Substitutions in an antibody against chlorite dismutase

The antibody covers a surface of chlorite dismutase made mostly of strands and loops, mixing hydrophobic patches with histidines, glutamates and exposed backbone. All structures here are computed, and every effect on binding is a prediction drawn from the modelled interface, not a measurement.

Target: MPSHDNDNVTPVIFRACTFKEPEGRAAEITAVFPAELGAYDANTMSCYAHLGQHGICDVGWYIRTRPATPEEYADLKRELEAAPFGYRFKVYDRMQPWMRTARLAQERSLRGRGA

Starting antibody: VH: EVQLLESGGGLVQPGGSLRLSCAASGFTIIGHDMAWVRQAPGKGLEWVSLLFNLRNITYYADSVKGRFTISRDNSKNTLFLQMNRLRVEDTAVYFCVRLSYSIYPYFELWGRGTLVTVSS VL: DIQMTQSPSTLSASVGDRVTMTCRASQTVSSYLAWYQQKPGKAPKLLIYQASTLQSGIPSRFSGSGSGTEFTLTISSLQPDDVATYYCQQYYKLYTFGLGTKVEIK

The two are predicted to dock like this:
């Protein structure tokens, strides 16, 4: 198991991206970790699209997407819950203010360590 | 100037170990995901390992899984690749790379490479 | 997993020629394809990402197109500085590179 804390529940929002797809194709599904800083900018968030692909997204992308339905994200959620990741999720359908506050705190911590 | 500088390559016998280093300058690695890519002499490119730095999540190609370990020291702004139980087929130039800020990250910045030769 | 096939393996052309090379994926990679240029003894350099987006600082004579399984890199007017090996890479499901297309001047 990669996790050492079984009580660690990870907030997640599953998003469907349809604005790049040709008509009739299934939406691309992305797991967004809205309380996790993606880069050195609180407008970025950690994300995961599918097997082996943790990435970084931003709020500009996020607002262009829609919430994914439980049917749409089921396979991705199962993938992330399985080894080696072992996530335990709390699934949200929309961004909460405390999530940005958490990212801002993380950003300040990184800058203070470099300042 | 933003750059990546690899070191630690050299000649090693099969079964041996080496530790590669990649020093970043012009940016701090803690805010970036990083990877190692290798190229055997006269051959194409093969990704080796991937580090999602903030989460400290690591990925490995099947060919090196269990033998290689990617790591970093953020205070030294340096990425590492520990290579154990080396084989002749691990002979390659090893490149340190920085991943893009993207949902599907690609390799946006490459170091100069360091040569590892595994030979008896 | 996802195999990347480049063609041709070697391409000879004259300065000023329009040069096109192709990259085929064994399954869809959507638009998550990058092109890299590598000169002998040097590191690869990113040219194009997301199939068609030109990286900052890359000359506009380079262009990319395609989606799904079929992709092309085009050099509109070949220059001596473009002598290199060109690699495609999918980044849809981990990372796989093609074997490269070596471009030479006649």

Residues are numbered sequentially along each chain. Each mutant is built on and compared with the reference, the best design so far.

Heavy Leu54Gly, in CDR-H2, ranks far worse. Leucine packs against target Leu37 and Leu110, whereas glycine keeps no steady contact. Removing the side chain probably leaves that hydrophobic patch uncovered.

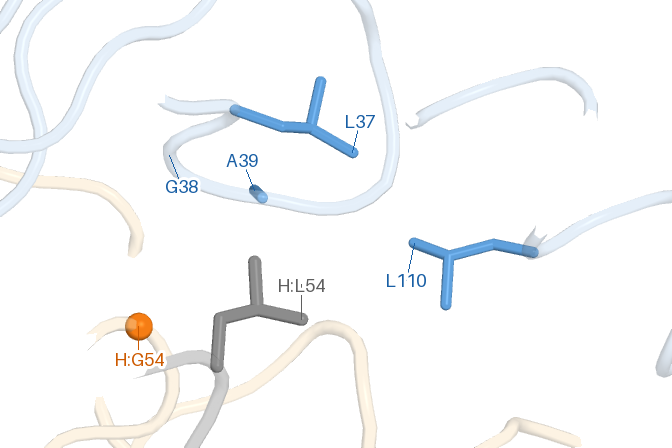
Heavy Leu54Gly near target Leu37 and Leu110, with the old side chain gray, the new orange and target residues blue. Dashes in these pictures mark polar contacts in a single prediction; the text follows the consensus of the predictions, so the two can differ.

Heavy Tyr104Phe, in CDR-H3, ranks worse. Tyrosine lies against target Ala49 and His50; phenylalanine keeps only Ala49, and heavy Leu54 also loses target Leu37. The hydroxyl may help seat the ring beside the polar histidine.

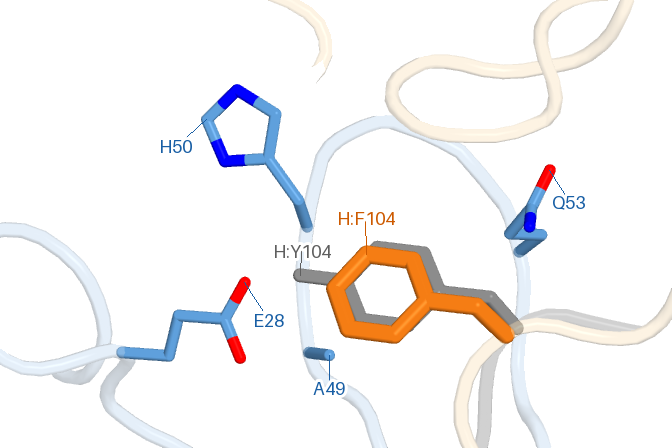
Heavy Tyr104Phe near target Ala49 and His50.

Together, heavy Leu54Tyr, heavy Arg55Leu and light Tyr92Thr rank far worse. No reliable binding mode is predicted. In the reference, heavy Arg55 forms a salt bridge with target Glu36 and a hydrogen bond with Tyr87, neither possible for leucine, while light Tyr92 rests on target His50. The three effects cannot be separated.

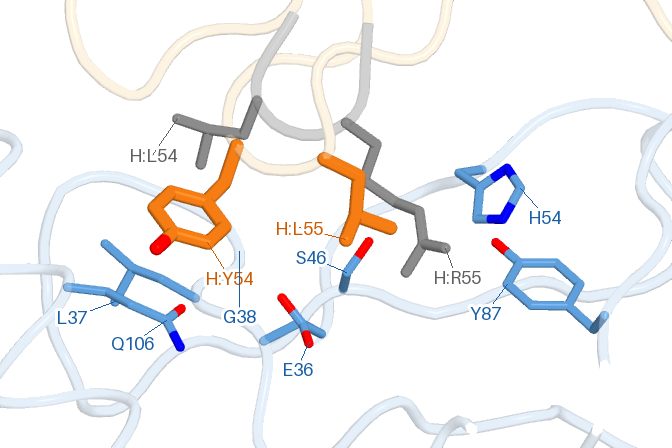
Heavy Arg55Leu and Leu54Tyr near target Glu36, Leu37 and Tyr87.

With heavy Ile103Phe, the design ranks far worse and cannot be placed with confidence. Isoleucine nestles against target Cys47, Cys57 and Trp61 while its backbone hydrogen-bonds to that of target Ile56. A rigid ring is probably too large for this pocket.

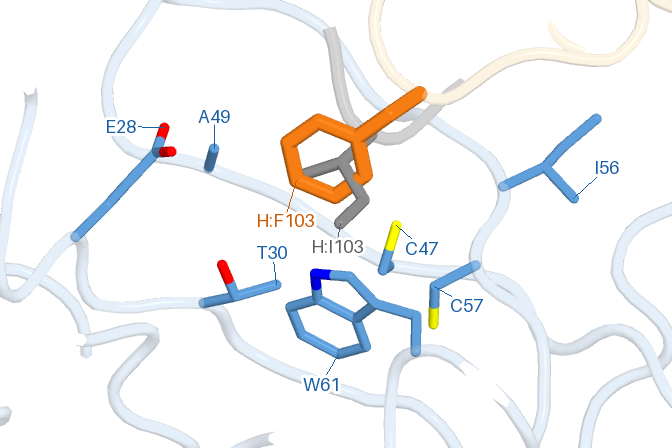
Heavy Ile103Phe near target Cys47, Cys57 and Trp61.

Heavy Tyr101Leu ranks about the same, so the reference stays. Tyrosine touches target Ala39 and Ile56, and leucine only Ala39. The aromatic ring appears dispensable.

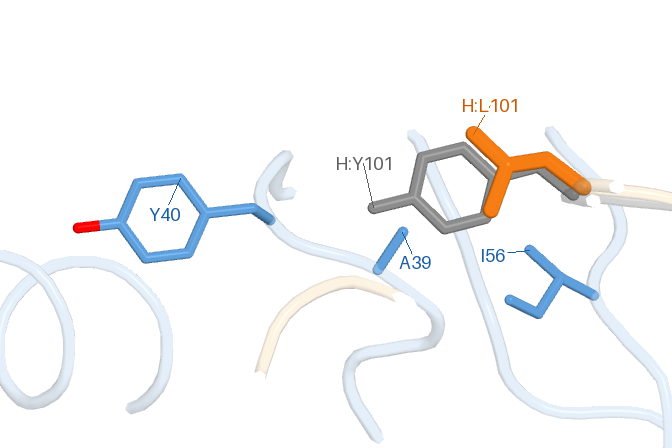
Heavy Tyr101Leu near target Ala39 and Ile56.

The combination of heavy Ile103Val, heavy Pro105Tyr and light Tyr92Phe ranks far worse. Its position on the target is uncertain. Heavy Pro105 sits against target Gly55, where tyrosine might crowd the backbone, but either other substitution could contribute.

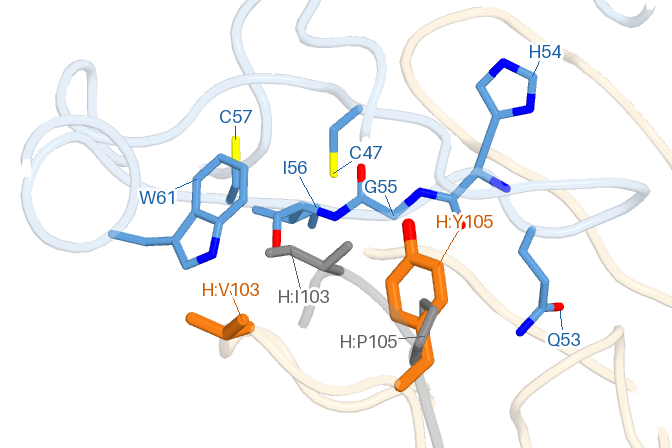
Heavy Ile103Val and Pro105Tyr, laid onto the reference's pose, near target Gly55, Cys57 and Trp61.

Heavy Ser102Tyr ranks worse. Both residues make the same backbone hydrogen bond to target Ile56, and heavy Tyr104 even gains one to target His50. The contacts do not explain the decline.

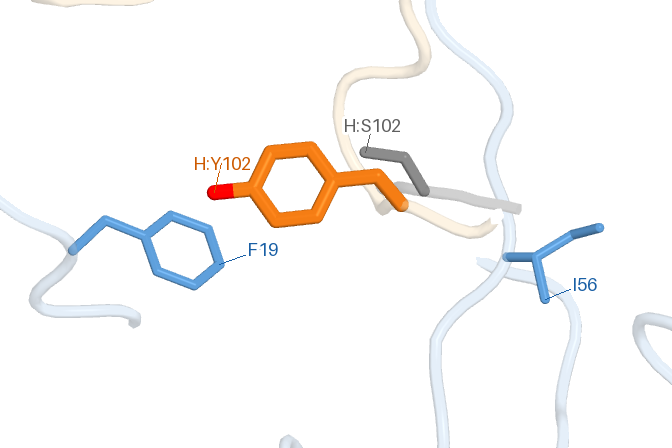
Heavy Ser102Tyr near target Phe19 and Ile56.

Heavy Leu54Phe ranks better and becomes the reference. The ring leaves target Leu37 and Leu110 for Phe33, Glu36, Ser46, His54 and Tyr87. Elsewhere, heavy Arg55 gains a hydrogen bond to target Thr10, and heavy Tyr104 one to target His50. Phenylalanine seems to reach a broader, partly aromatic recess that leucine misses.

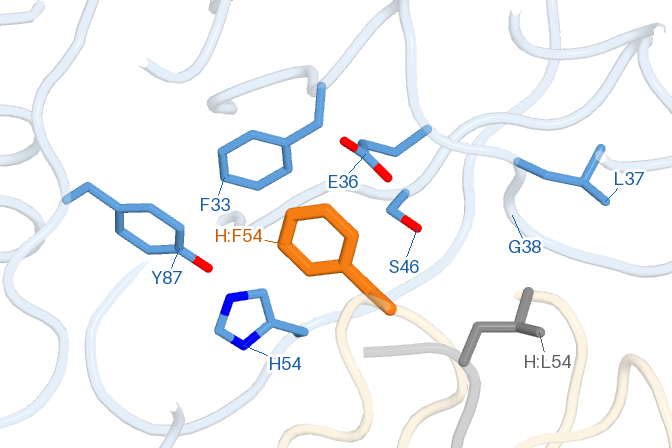
Heavy Leu54Phe near target Phe33, Glu36, Ser46 and Tyr87.

A mutant carrying heavy Ile103Val, heavy Pro105Ser and light Thr53Asn ranks better, and all three are carried forward. Valine keeps isoleucine's pocket contacts and backbone bond, so it is unlikely to have sunk the earlier combination by itself. Serine trades proline's packing on target Gly55 for a backbone hydrogen bond to target Gln53; unlike proline, it has an amide hydrogen to offer. Light Asn53 only grazes target Lys20, where threonine had no steady partner. Other contacts shift too: light Ser30 gains a hydrogen bond to target Glu28, while heavy Tyr104 and light Leu94 each lose one. No single substitution can take the credit.

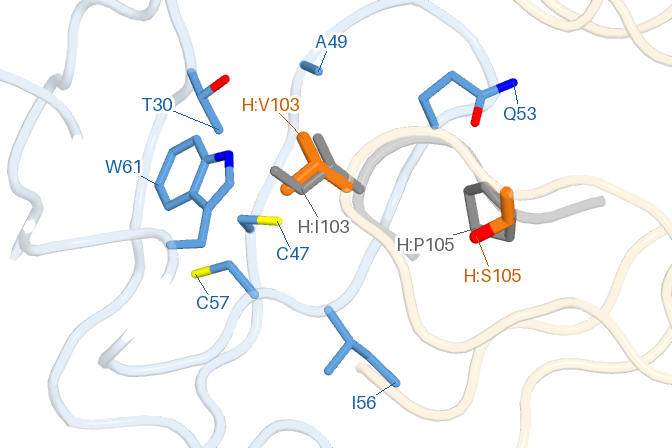
Heavy Ile103Val and Pro105Ser near target Cys47, Gln53, Cys57 and Trp61.

Heavy Asn53Gly ranks far worse. Asparagine only brushes target Gly38, so little direct contact is lost. However, neighboring heavy Phe54 slips from target Phe33 and Glu36 toward Leu37 and Leu110, and heavy Phe52 loses target Gly52. Glycine's flexibility may unsettle CDR-H2.

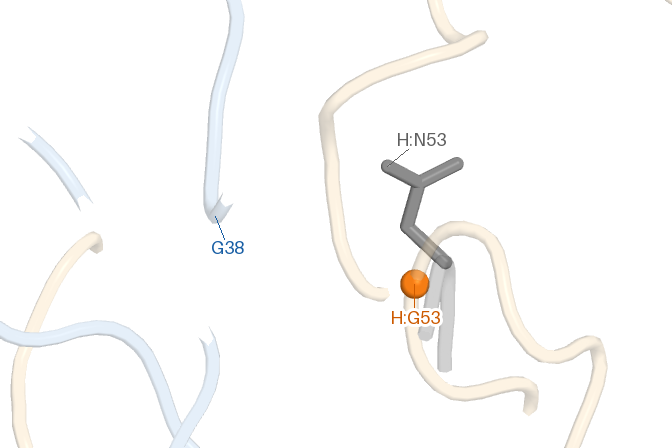
Heavy Asn53Gly near target Gly38.

Replacing heavy Arg55 with methionine, Arg55Met, gives a mutant that ranks far worse. The salt bridge to target Glu36 disappears and packing on Tyr87 fades, although light Leu94 gains contacts. Methionine is long but neutral, which suggests that the positive charge matters.

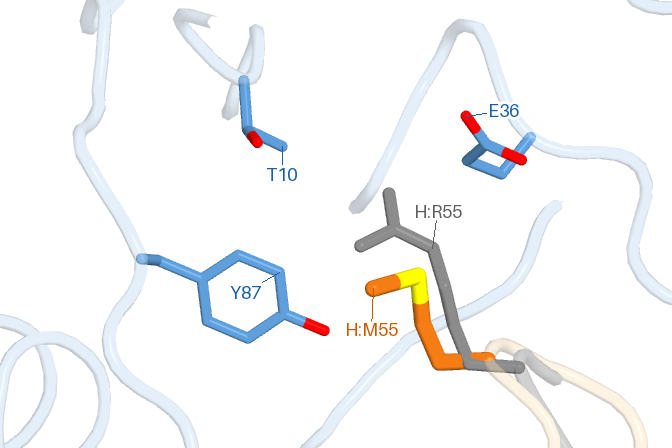
Heavy Arg55Met near target Glu36 and Tyr87.

Heavy Thr28Ser, Ser102Asn and Tyr104Gln jointly rank far worse. Heavy position 28, in CDR-H1, loses its hydrogen bond to target Tyr40, while heavy Asn102 keeps the backbone bond to target Ile56. Heavy Gln104 retains target Ala49 and His50, even hydrogen-bonding to the latter, but gives up Gln53. Light Tyr92 loses its backbone bond to target His50. Reduced packing may contribute, but the cause is not isolated.

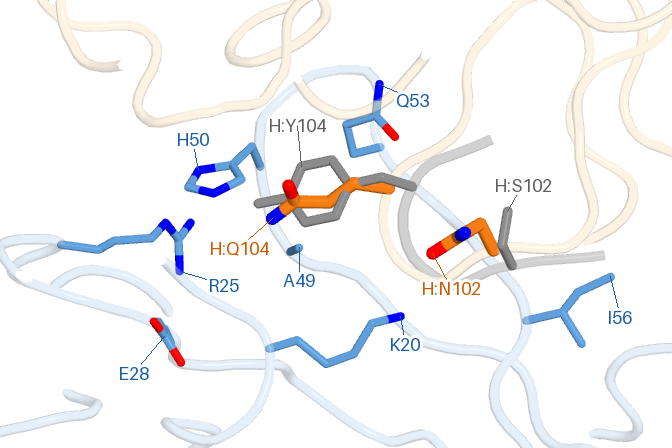
Heavy Tyr104Gln and Ser102Asn near target Ala49, His50, Gln53 and Ile56.

The mutant with heavy Phe52Leu, heavy Tyr104Phe and light Tyr92Trp ranks far worse. The prediction settles on no dependable arrangement. These substitutions alter the rings covering target Gly52 and His54 (heavy 52) and His50 (heavy 104 and light 92). Only Tyr104Phe has been tried alone, and it was already unfavorable.

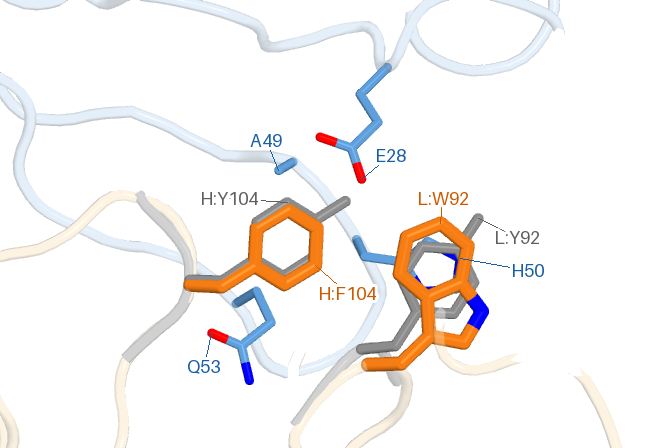
Heavy Tyr104Phe and light Tyr92Trp near target Ala49 and His50.

Pairing heavy Val103Tyr with light Tyr92Ser ranks far worse, again leaving the placement in doubt. As with phenylalanine, a ring may overfill the pocket at target Cys47, Cys57 and Trp61, though serine also removes the ring resting on target His50.

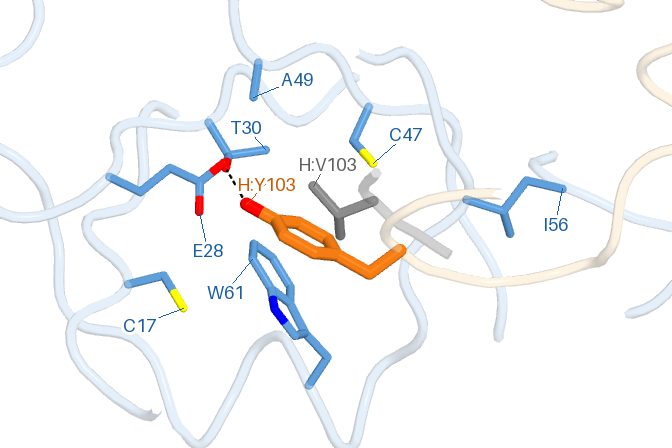
Heavy Val103Tyr near target Cys47 and Trp61.

Heavy Asn53Gln leaves the ranking essentially unchanged and is not kept. Like asparagine, glutamine just skims target Gly38. Either amide seems able to support the loop.

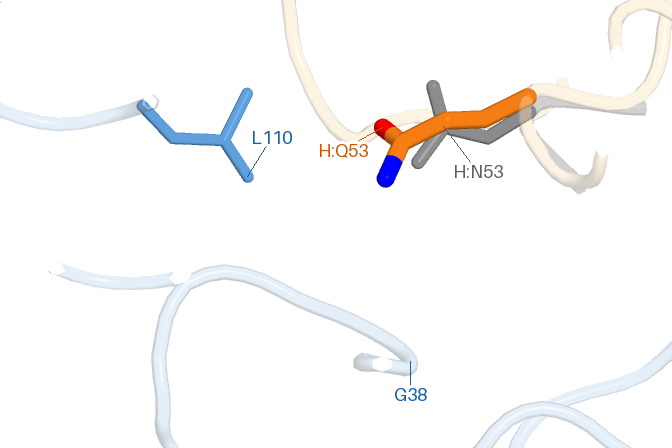
Heavy Asn53Gln near target Gly38.

Heavy Asn53Gln with heavy Tyr101Gln ranks better and becomes the reference. Heavy Gln53 now hydrogen-bonds to the backbone of target Gly38, while heavy Gln101 keeps target Ile56 and releases Ala39. Since Asn53Gln alone changed little, the gain points to Tyr101Gln or to the pair acting together. Perhaps the slimmer, polar side chain lets CDR-H2 settle closer.

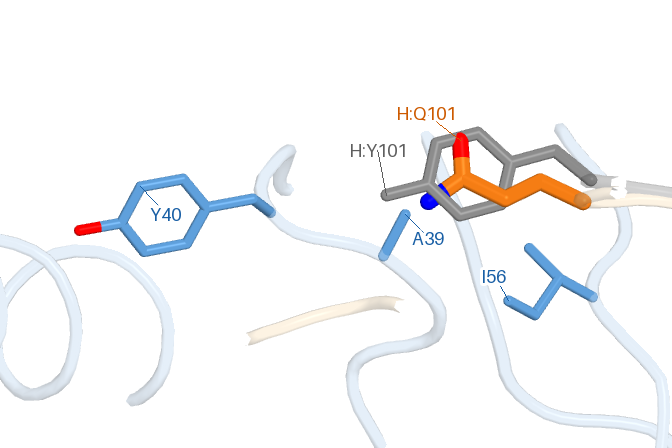
Heavy Tyr101Gln near target Ala39 and Ile56.

This is the best design overall. It carries heavy Asn53Gln, Leu54Phe, Tyr101Gln, Ile103Val and Pro105Ser plus light Thr53Asn, and ranks far better than the start, with a confidently predicted interface.

Final antibody: VH: EVQLLESGGGLVQPGGSLRLSCAASGFTIIGHDMAWVRQAPGKGLEWVSLLFQFRNITYYADSVKGRFTISRDNSKNTLFLQMNRLRVEDTAVYFCVRLSQSVYSYFELWGRGTLVTVSS VL: DIQMTQSPSTLSASVGDRVTMTCRASQTVSSYLAWYQQKPGKAPKLLIYQASNLQSGIPSRFSGSGSGTEFTLTISSLQPDDVATYYCQQYYKLYTFGLGTKVEIK

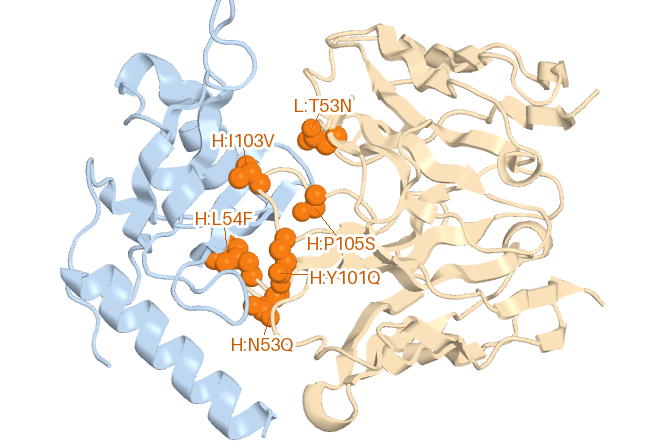
The final complex, with the target pale blue, the antibody pale orange and side chains that differ from the start as orange spheres.

The predictions favor an interface carried by CDR-H2 and CDR-H3. In CDR-H2, they favor phenylalanine at heavy 54 against target Phe33 and Tyr87, arginine at heavy 55 opposite target Glu36, and an amide at heavy 53. In CDR-H3, they favor valine or isoleucine at heavy 103 in the target's cysteine and tryptophan pocket, serine at heavy 102 pairing with the backbone of target Ile56, and tyrosine at heavy 104 beside target His50. Glutamine at heavy 101 and serine at heavy 105 are supported only in combinations. Light Tyr92 is prudent to keep, since every mutant replacing it ranks far worse, though always alongside other changes.

The predictions argue against glycine at heavy 53 or 54, losing the charge at heavy 55, aromatic rings at heavy 102 or 103, and removing the hydroxyl at heavy 104.